# A minibinder against a DUF3052 domain-containing protein

Target, a DUF3052 domain-containing protein from Bacteroidota: MKTLLEKLNYKGQSRIAVINSEKNFNLASSKEVKGIQIDNEIDQRFPYGFMMIFVKGLKDVEKYTPLALHNLTTDGVLWFCYPKKTSSNFSADIDRDHGWKALNEMDFYGIRMVSVDDDWSALRFRNKKFIKSTSDRFPK

Starting binder, a helical protein of 63 residues: DDYDEEMLEGTMEDFADQFKKHAKDPEKRALIIAEMRSYAAGLSPKDREEFLRFMERLMAKYQ

Modelled complex:
Amino acid sequence: MKTLLEKLNYKGQSRIAVINSEKNFNLASSKEVKGIQIDNEIDQRFPYGFMMIFVKGLKDVEKYTPLALHNLTTDGVLWFCYPKKTSSNFSADIDRDHGWKALNEMDFYGIRMVSVDDDWSALRFRNKKFIKSTSDRFPK
Amino acid sequence: DDYDEEMLEGTMEDFADQFKKHAKDPEKRALIIAEMRSYAAGLSPKDREEFLRFMERLMAKYQ
Repeated sequence: MKTLLEKLNYKGQSRIAVINSEKNFNLASSKEVKGIQIDNEIDQRFPYGFMMIFVKGLKDVEKYTPLALHNLTTDGVLWFCYPKKTSSNFSADIDRDHGWKALNEMDFYGIRMVSVDDDWSALRFRNKKFIKSTSDRFPK
Repeated sequence: DDYDEEMLEGTMEDFADQFKKHAKDPEKRALIIAEMRSYAAGLSPKDREEFLRFMERLMAKYQ
């Protein structure tokens, strides 16, 4: 029922970033993306309100975290996508709970997980100062 | 906003879709169950109780 864009909390941004995705990755139908500029590289002159960054391991998280956070709008929508343990095509040394130190050191914490497709899960990261409540998932 | 009951419900729907798709594959089924348990461990006690009941219903439905 919900489209992937709806699951990812897309808010109508006209220009978004989808970084390091597989070539066959399909974010949305032609109708849904009509009028949306989708960058496959971060334009360091532009503050994105919506970013998806595909990572396969700790090195990718370390590489992309500073680029993402430098170019993210205040409280912008930031997703890091990583391989599912059920994936037949990809494996990684990170998962929902492990490998996010680079983000955590910048006070960004995972607050929501969604399934992207059979191979990829997405974890939304948000700055602690915008998180309205606490849970066992992240410190106050 | 992103950290409320709607967030938990959305995650439950995603797990249900994954479980339904892979329920007949013993290895993938076990991996999904392990991930659900790991997720539940990080929830508040109230949300954890709700999620565990969801898991029980899901496993019963897709034996």

The site is a target strand running through I111, R112, M113, V114 and S115, flanked by loops rich in charged and polar residues. The binder's first helix lays M7, T11, D14 and F15 along the strand, while its second meets target loop residues K85, T86, S88, R96, D97 and R137. All structures and binding outcomes here are computed, not measured. Each design makes substitutions in the best binder so far, the parent sequence, and is compared with it.

1. The Y3P/Q18L/G42L design is predicted to bind more weakly than the starting sequence. Beforehand, Y3 grazes target I111, Q18 rests against target K84, and G42 shares a backbone hydrogen bond with target R137. The variant cannot be placed reliably on the target, so its contacts offer no explanation, and the starting sequence remains the parent.

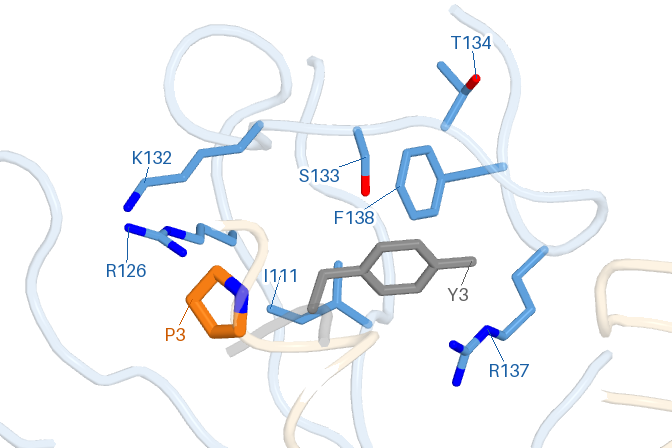
Y3P laid onto the parent's pose near target I111, S133 and F138, with the old side chain gray, the new one orange and target residues blue. Each close-up shows one of several predicted models, with close polar atoms joined by dashes; a bond that most other predictions lack is treated as absent in the text.

2. When Y3P/D14E/F15S/E35D is modeled, the complex is greatly stabilized. In the first helix, P3 contacts target R112 and S15 gives up the phenylalanine's contact with target M113. Position 14 leaves target K7, V114 and S115 to lie against K84 and M113 and hydrogen bond to S121. In the second helix, the barely engaged E35 becomes an aspartate that forms salt bridges with target K85 and R96, despite the nearby negative charge of target D97. This pairing plausibly contributes, although no substitution is isolated. The design becomes the parent sequence.

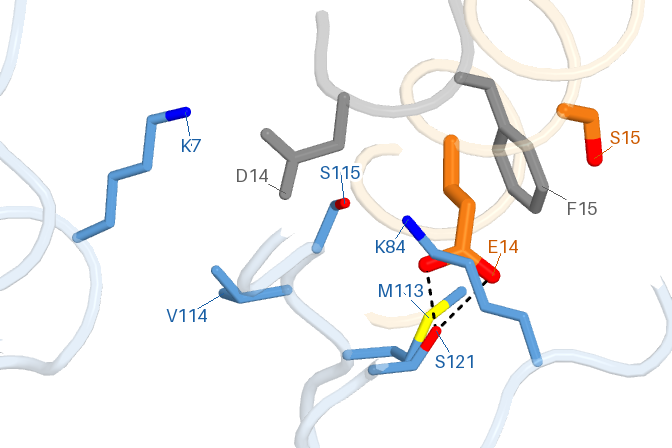
D14E and F15S with target K7, K84, M113, V114, S115 and S121.

3. One would expect T11V/L31I/E49A to bind more tightly than its parent. T11 and L31 only skim the target, whereas V11 settles against target R96 and M113, and I31 against target K85. Arginine and lysine have hydrocarbon stems, which may explain how branched nonpolar residues suit this charged surface. Position 49, in the third helix, makes no lasting contact. Binder E5 also takes over from D4 at target R126 and K132. All three substitutions are carried forward.

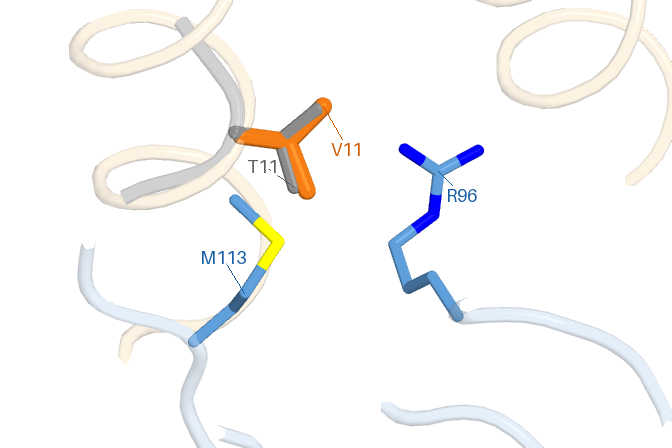
T11V with target R96 and M113.

4. With D2E/Q18Y, predicted affinity is greatly diminished. Position 2 loses its contact with target N9. Y18 still lies against target K84, but its hydrogen bond goes to S121 instead of T86. Binder V11 meanwhile parts from target R96, and binder E5 from target R126. The large ring may disturb the seating of the first helix, though D2E could share responsibility. The parent is kept.

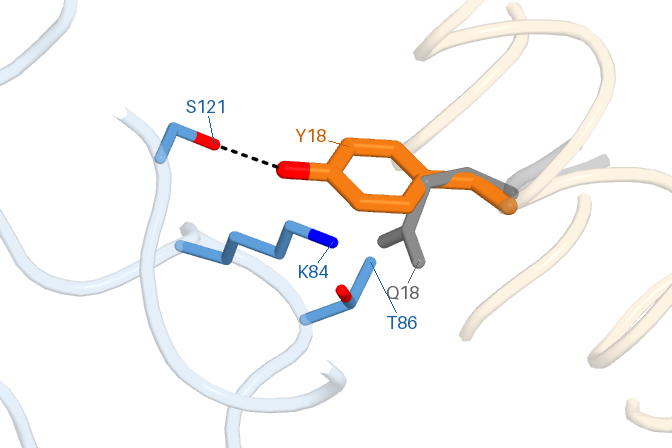
Q18Y with target K84, T86 and S121.

5. For E5H/K28T, the predicted change in binding is negligible. H5 loses the glutamate's salt bridge to target R126 and its hydrogen bonds to the backbone of K132 and S133. T28 still touches target T86 but lacks the lysine's hydrogen bonds to T86 and S88. The binder shifts, bringing its D4 to target S133 and R137, which may compensate. Neither substitution is adopted.

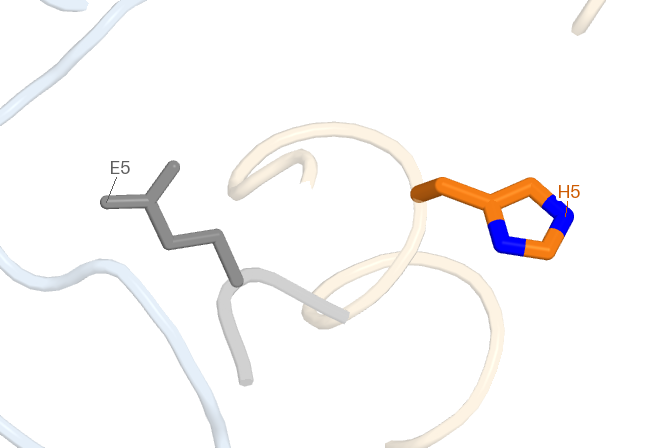
E5H, with the old binder laid onto the new pose and no target residue near enough to draw.

6. The computed effect of E5Q/V11T/E14D/D47L on binding is roughly neutral. The shorter D14 still reaches target M113, S115 and S121 and forms a salt bridge with K84. T11 has only a light hold on target R96 and M113, while Q5 and L47 have no stable partners. The pose shifts so that binder P3 meets target I111, S133 and F138, perhaps offsetting the losses. The parent sequence stands.

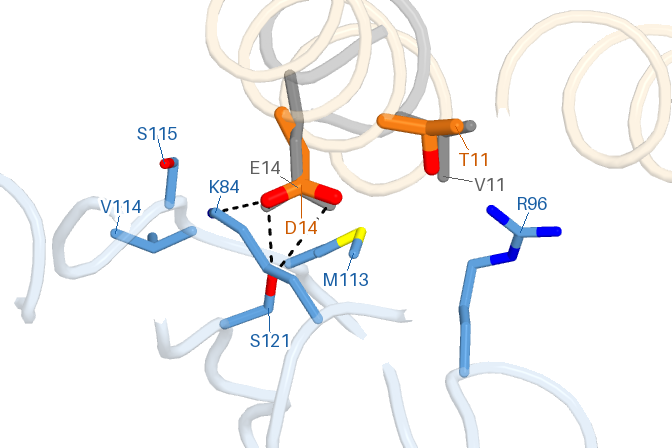
E14D and V11T with target K84, R96, M113, S115 and S121.

7. The M7Y/Q18I design is predicted to bind far more weakly than the parent sequence. M7 nestles among target I111, R112, M113 and L123, with a backbone hydrogen bond to I111. Y7 reaches further, to target R96, R137, F138 and P139, but loses that bond. I18 stays against target K84, yet its side chain cannot hydrogen bond to T86. Wider contact does not ensure a better fit, although either substitution could cause the decline. Both are discarded.

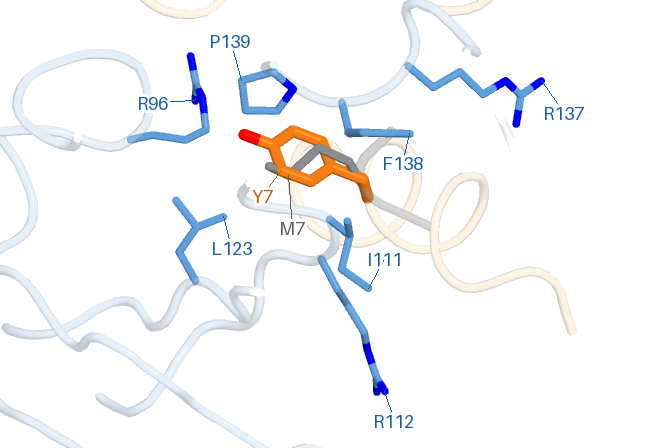
M7Y with target R96, I111, R112, L123, R137, F138 and P139.

8. When D1K/I32L/D35R is modeled, the complex is strongly destabilized. K1 makes no lasting contact, and L32 touches target T86 as isoleucine does. R35 gains a salt bridge to target D95 but puts a positive charge beside K85 and R96, the aspartate's former partners. The binder shifts, and its E5 loses its polar contacts. Repulsion at position 35 is the likeliest cause, and the parent is retained.

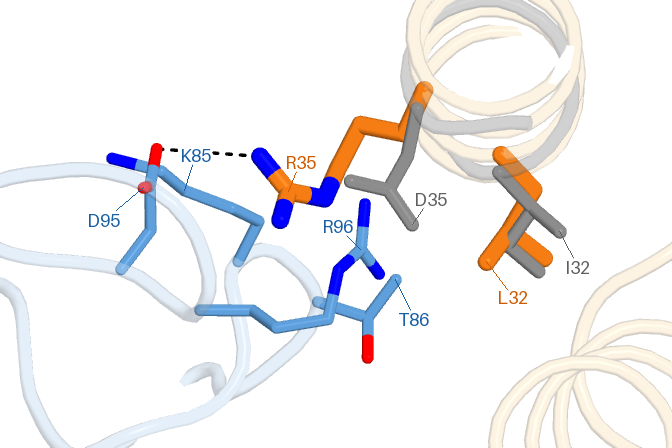
D35R and I32L with target K85, T86, D95 and R96.

9. One would expect D4E/E14W/D35Y to bind much more weakly than its parent. No dependable pose emerges, so only the old contacts are informative. D4 is marginal in the parent, but E14 hydrogen bonds to target S121 beside K84, and D35 pairs with target K85 and R96. Replacing these acids with bulky aromatics presumably spoils charge complementarity, shape or both. The design is set aside.

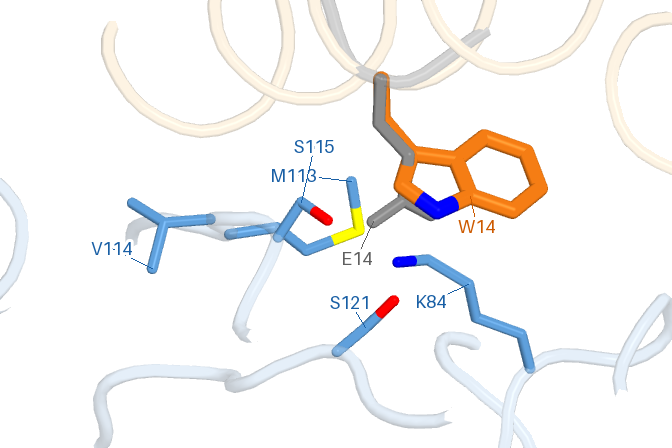
E14W laid onto the parent's pose, with target K84, M113, V114, S115 and S121.

10. With D4N/E14I/D47E, predicted affinity stays about level. I14 gives up target K84 and S121 and lies along M113, V114 and S115, suggesting that nonpolar contact with the strand can stand in for an acid here. N4 hydrogen bonds to target S133 as binder E5 loses its polar contacts, and E47 finds no steady partner. The parent sequence is unchanged.

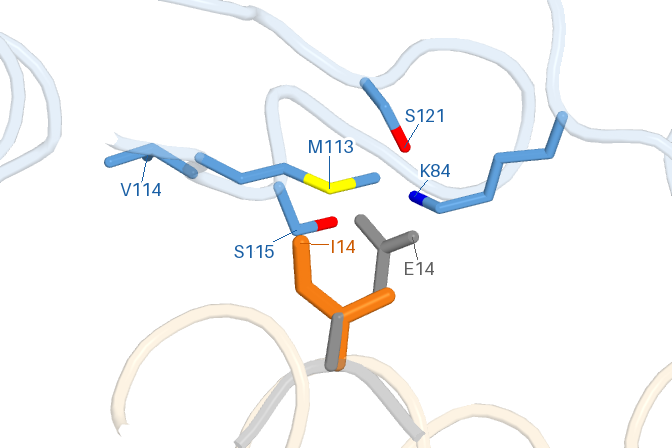
E14I with target K84, M113, V114, S115 and S121.

11. For K20R/G42L, the predicted change in binding is an increase. Position 20 does not engage the target with either side chain. G42 has no stable contact in this parent, whereas L42 reaches from the end of the second helix to rest on target D97. That added packing is the more apparent explanation, though it is not tested alone. The gain comes even as binder E5 releases target R126, K132 and S133. This design becomes the parent sequence.

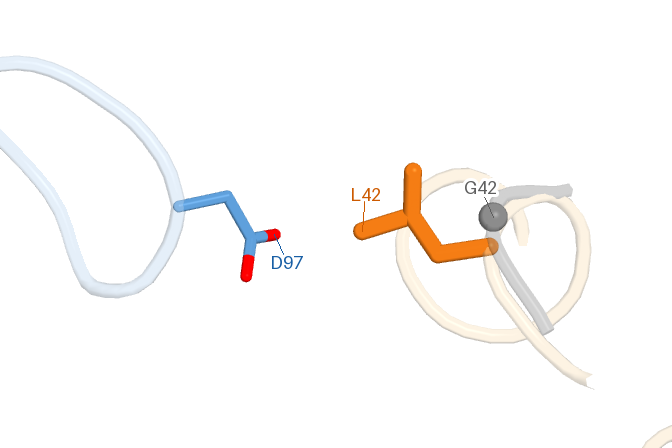
G42L with target D97.

12. The computed effect of P3L/V11A/K21H/I31L on binding is strongly unfavorable. L3 keeps target I111 but exchanges S133 and F138 for I131. The small A11 loses target R96 and scarcely reaches M113, while L31 leaves target T86 and only brushes K85. H21 forfeits the salt bridge to target D118, and binder E14 loses its own to K84. The loosening is widespread and probably cumulative, and none of the substitutions is kept.

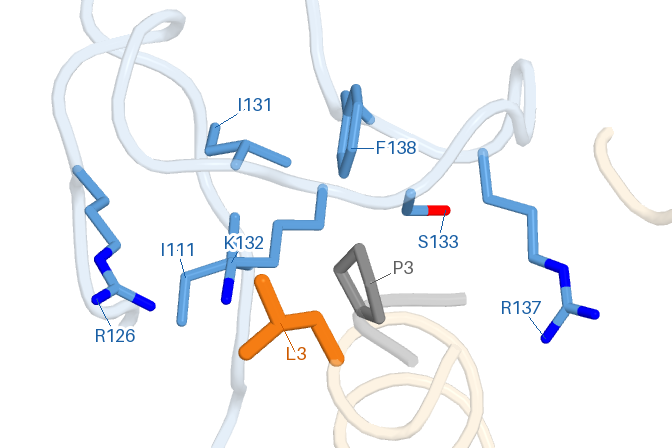
P3L with target I111, I131, S133 and F138.

13. The G10S/E14R/I31L/D35I design is predicted to bind far more weakly than the parent sequence, and its position on the target is uncertain. In the parent, G10 grazes target M113, I31 rests on target K85 and T86, and E14 and D35 pair with target K84, K85 and R96. Reversing one negative charge and removing the other plausibly leaves a poor match for this basic patch. The parent stays.

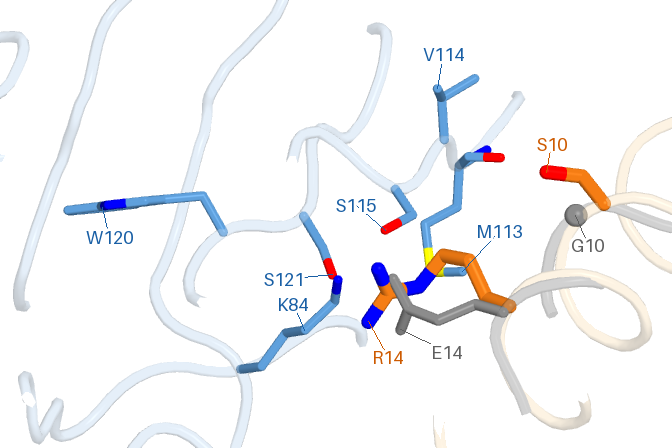
E14R and G10S laid onto the parent's pose, with target K84, M113, S115 and S121.

14. When I31D/L42M is modeled, the complex is destabilized. M42 preserves the contact with target D97, but D31 loses the isoleucine's packing against target K85 and T86. Binder D35 also loses its salt bridge to K85, and binder Q18 its contact with K84. Position 31 thus appears to need nonpolar bulk more than a charge opposite to the neighboring lysine. The design is not adopted.

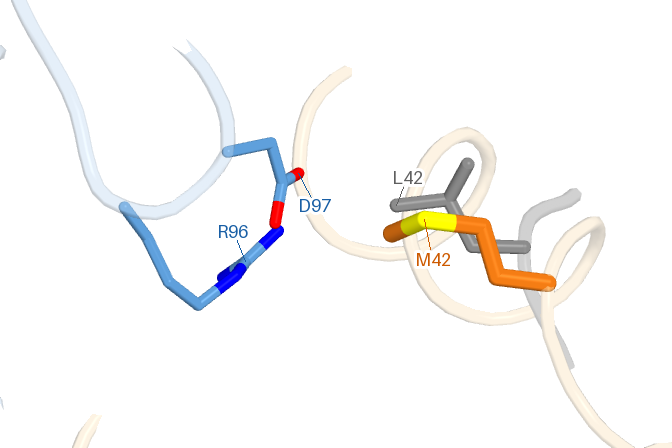
L42M with target R96 and D97.

15. One would expect E14K/D35V to bind much more weakly than its parent. The variant has no reliable pose. Only the acids facing target K84, K85 and R96 are changed, which is direct evidence that at least one of these positions matters, though it cannot separate them. Lysine may be repelled by K84, and valine cannot form the aspartate's salt bridges. Both acids are retained.

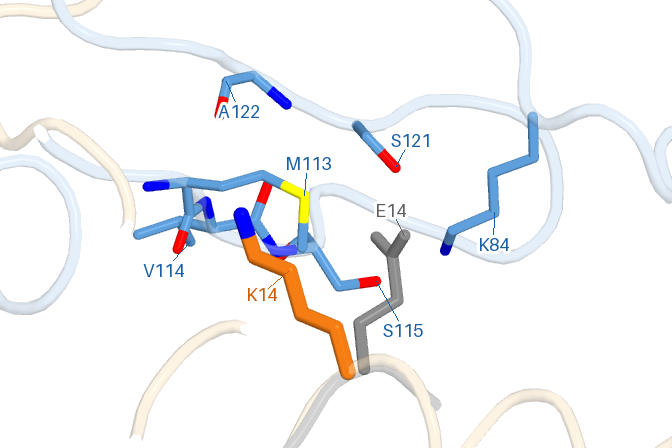
E14K laid onto the parent's pose, with target K84, M113, S115 and S121.

16. With L8M/Q18L/E56R, predicted affinity is essentially retained. Positions 8 and 56 have no lasting target contacts before or after. L18 loses the hydrogen bond to target T86 and only skims K84 and T86. That bond therefore seems dispensable, and its loss alone is unlikely to explain the designs containing Q18Y or Q18I. The parent sequence stands.

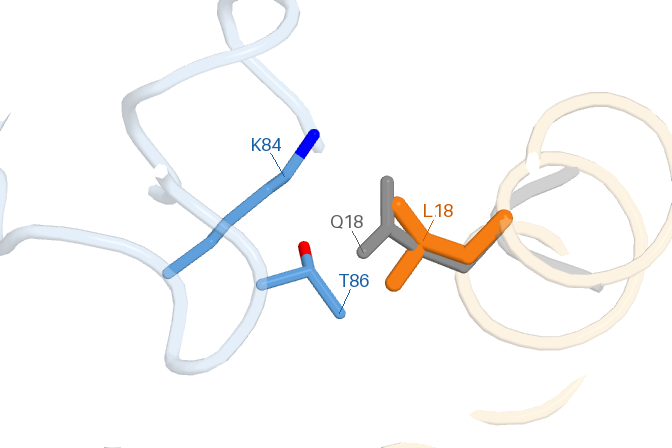
Q18L with target K84 and T86.

17. For E27K/R37E/Y62H, binding shows no appreciable predicted change. Neither the old nor the new side chains engage the target, which probably explains why charge reversals at these positions of the second helix are tolerated. Binder P3 picks up a contact with target I131 without evident benefit, and the parent is kept.

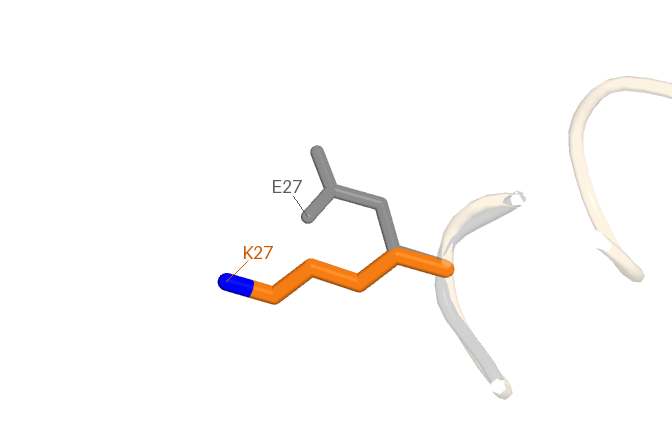
E27K, with no target residue near enough to draw.

18. The computed effect of E9I/E56R/R57E on binding is about nil. Position 9 in the first helix and positions 56 and 57 in the third stay out of the interface, consistent with their indifference to charge. Binder P3 again gains target I131. The substitutions are not carried forward.

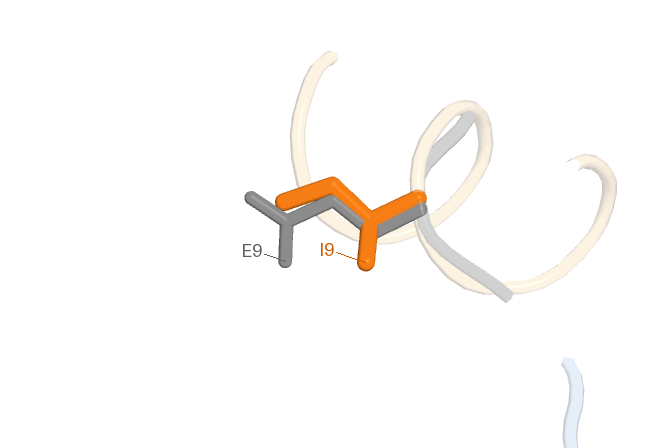
E9I, with no target residue close enough to show.

The best design overall is design 11, which carries Y3P/T11V/D14E/F15S/K20R/L31I/E35D/G42L relative to the start. Its interface is modeled with confidence, and it is predicted to bind far more strongly than the starting binder.

Final sequence: DDPDEEMLEGVMEESADQFRKHAKDPEKRAIIIADMRSYAALLSPKDRAEFLRFMERLMAKYQ

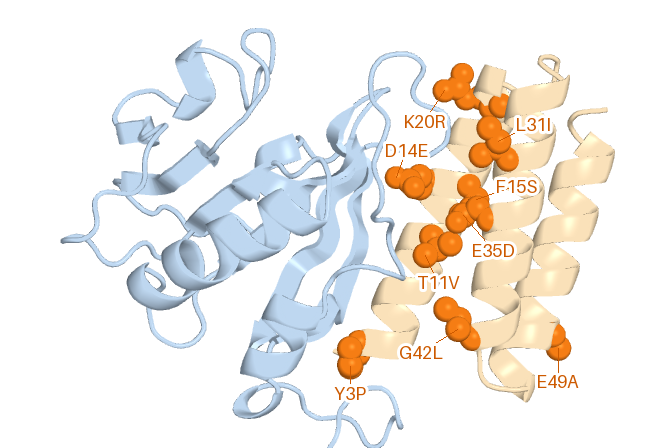
The whole final complex, with the target pale blue, the binder pale orange and side chains that differ from the start as orange spheres.

The predictions favor a binder that answers the target's basic patch with well-placed acids. Aspartate at binder position 35 bridges target K85 and R96, and every design that replaces it fares far worse, although always alongside other substitutions. Position 14 suits glutamate or aspartate beside target K84 and S121, and it also tolerates isoleucine against the strand. Positive charges and large aromatics are best avoided at both positions.

Around these acids, the predictions favor compact nonpolar packing: binder P3 on target I111 and F138, M7 on I111, R112 and L123, V11 on R96 and M113, I31 on K85 and T86, and L42 on D97. Designs introducing tyrosine at 7 or 18, isoleucine at 18, alanine at 11, or leucine or aspartate at 31 fare worse, though none of these changes is tested alone. The polar contacts of binder E5, Q18 and K28 appear replaceable, and the positions tested away from the interface accept considerable change with little predicted effect on binding.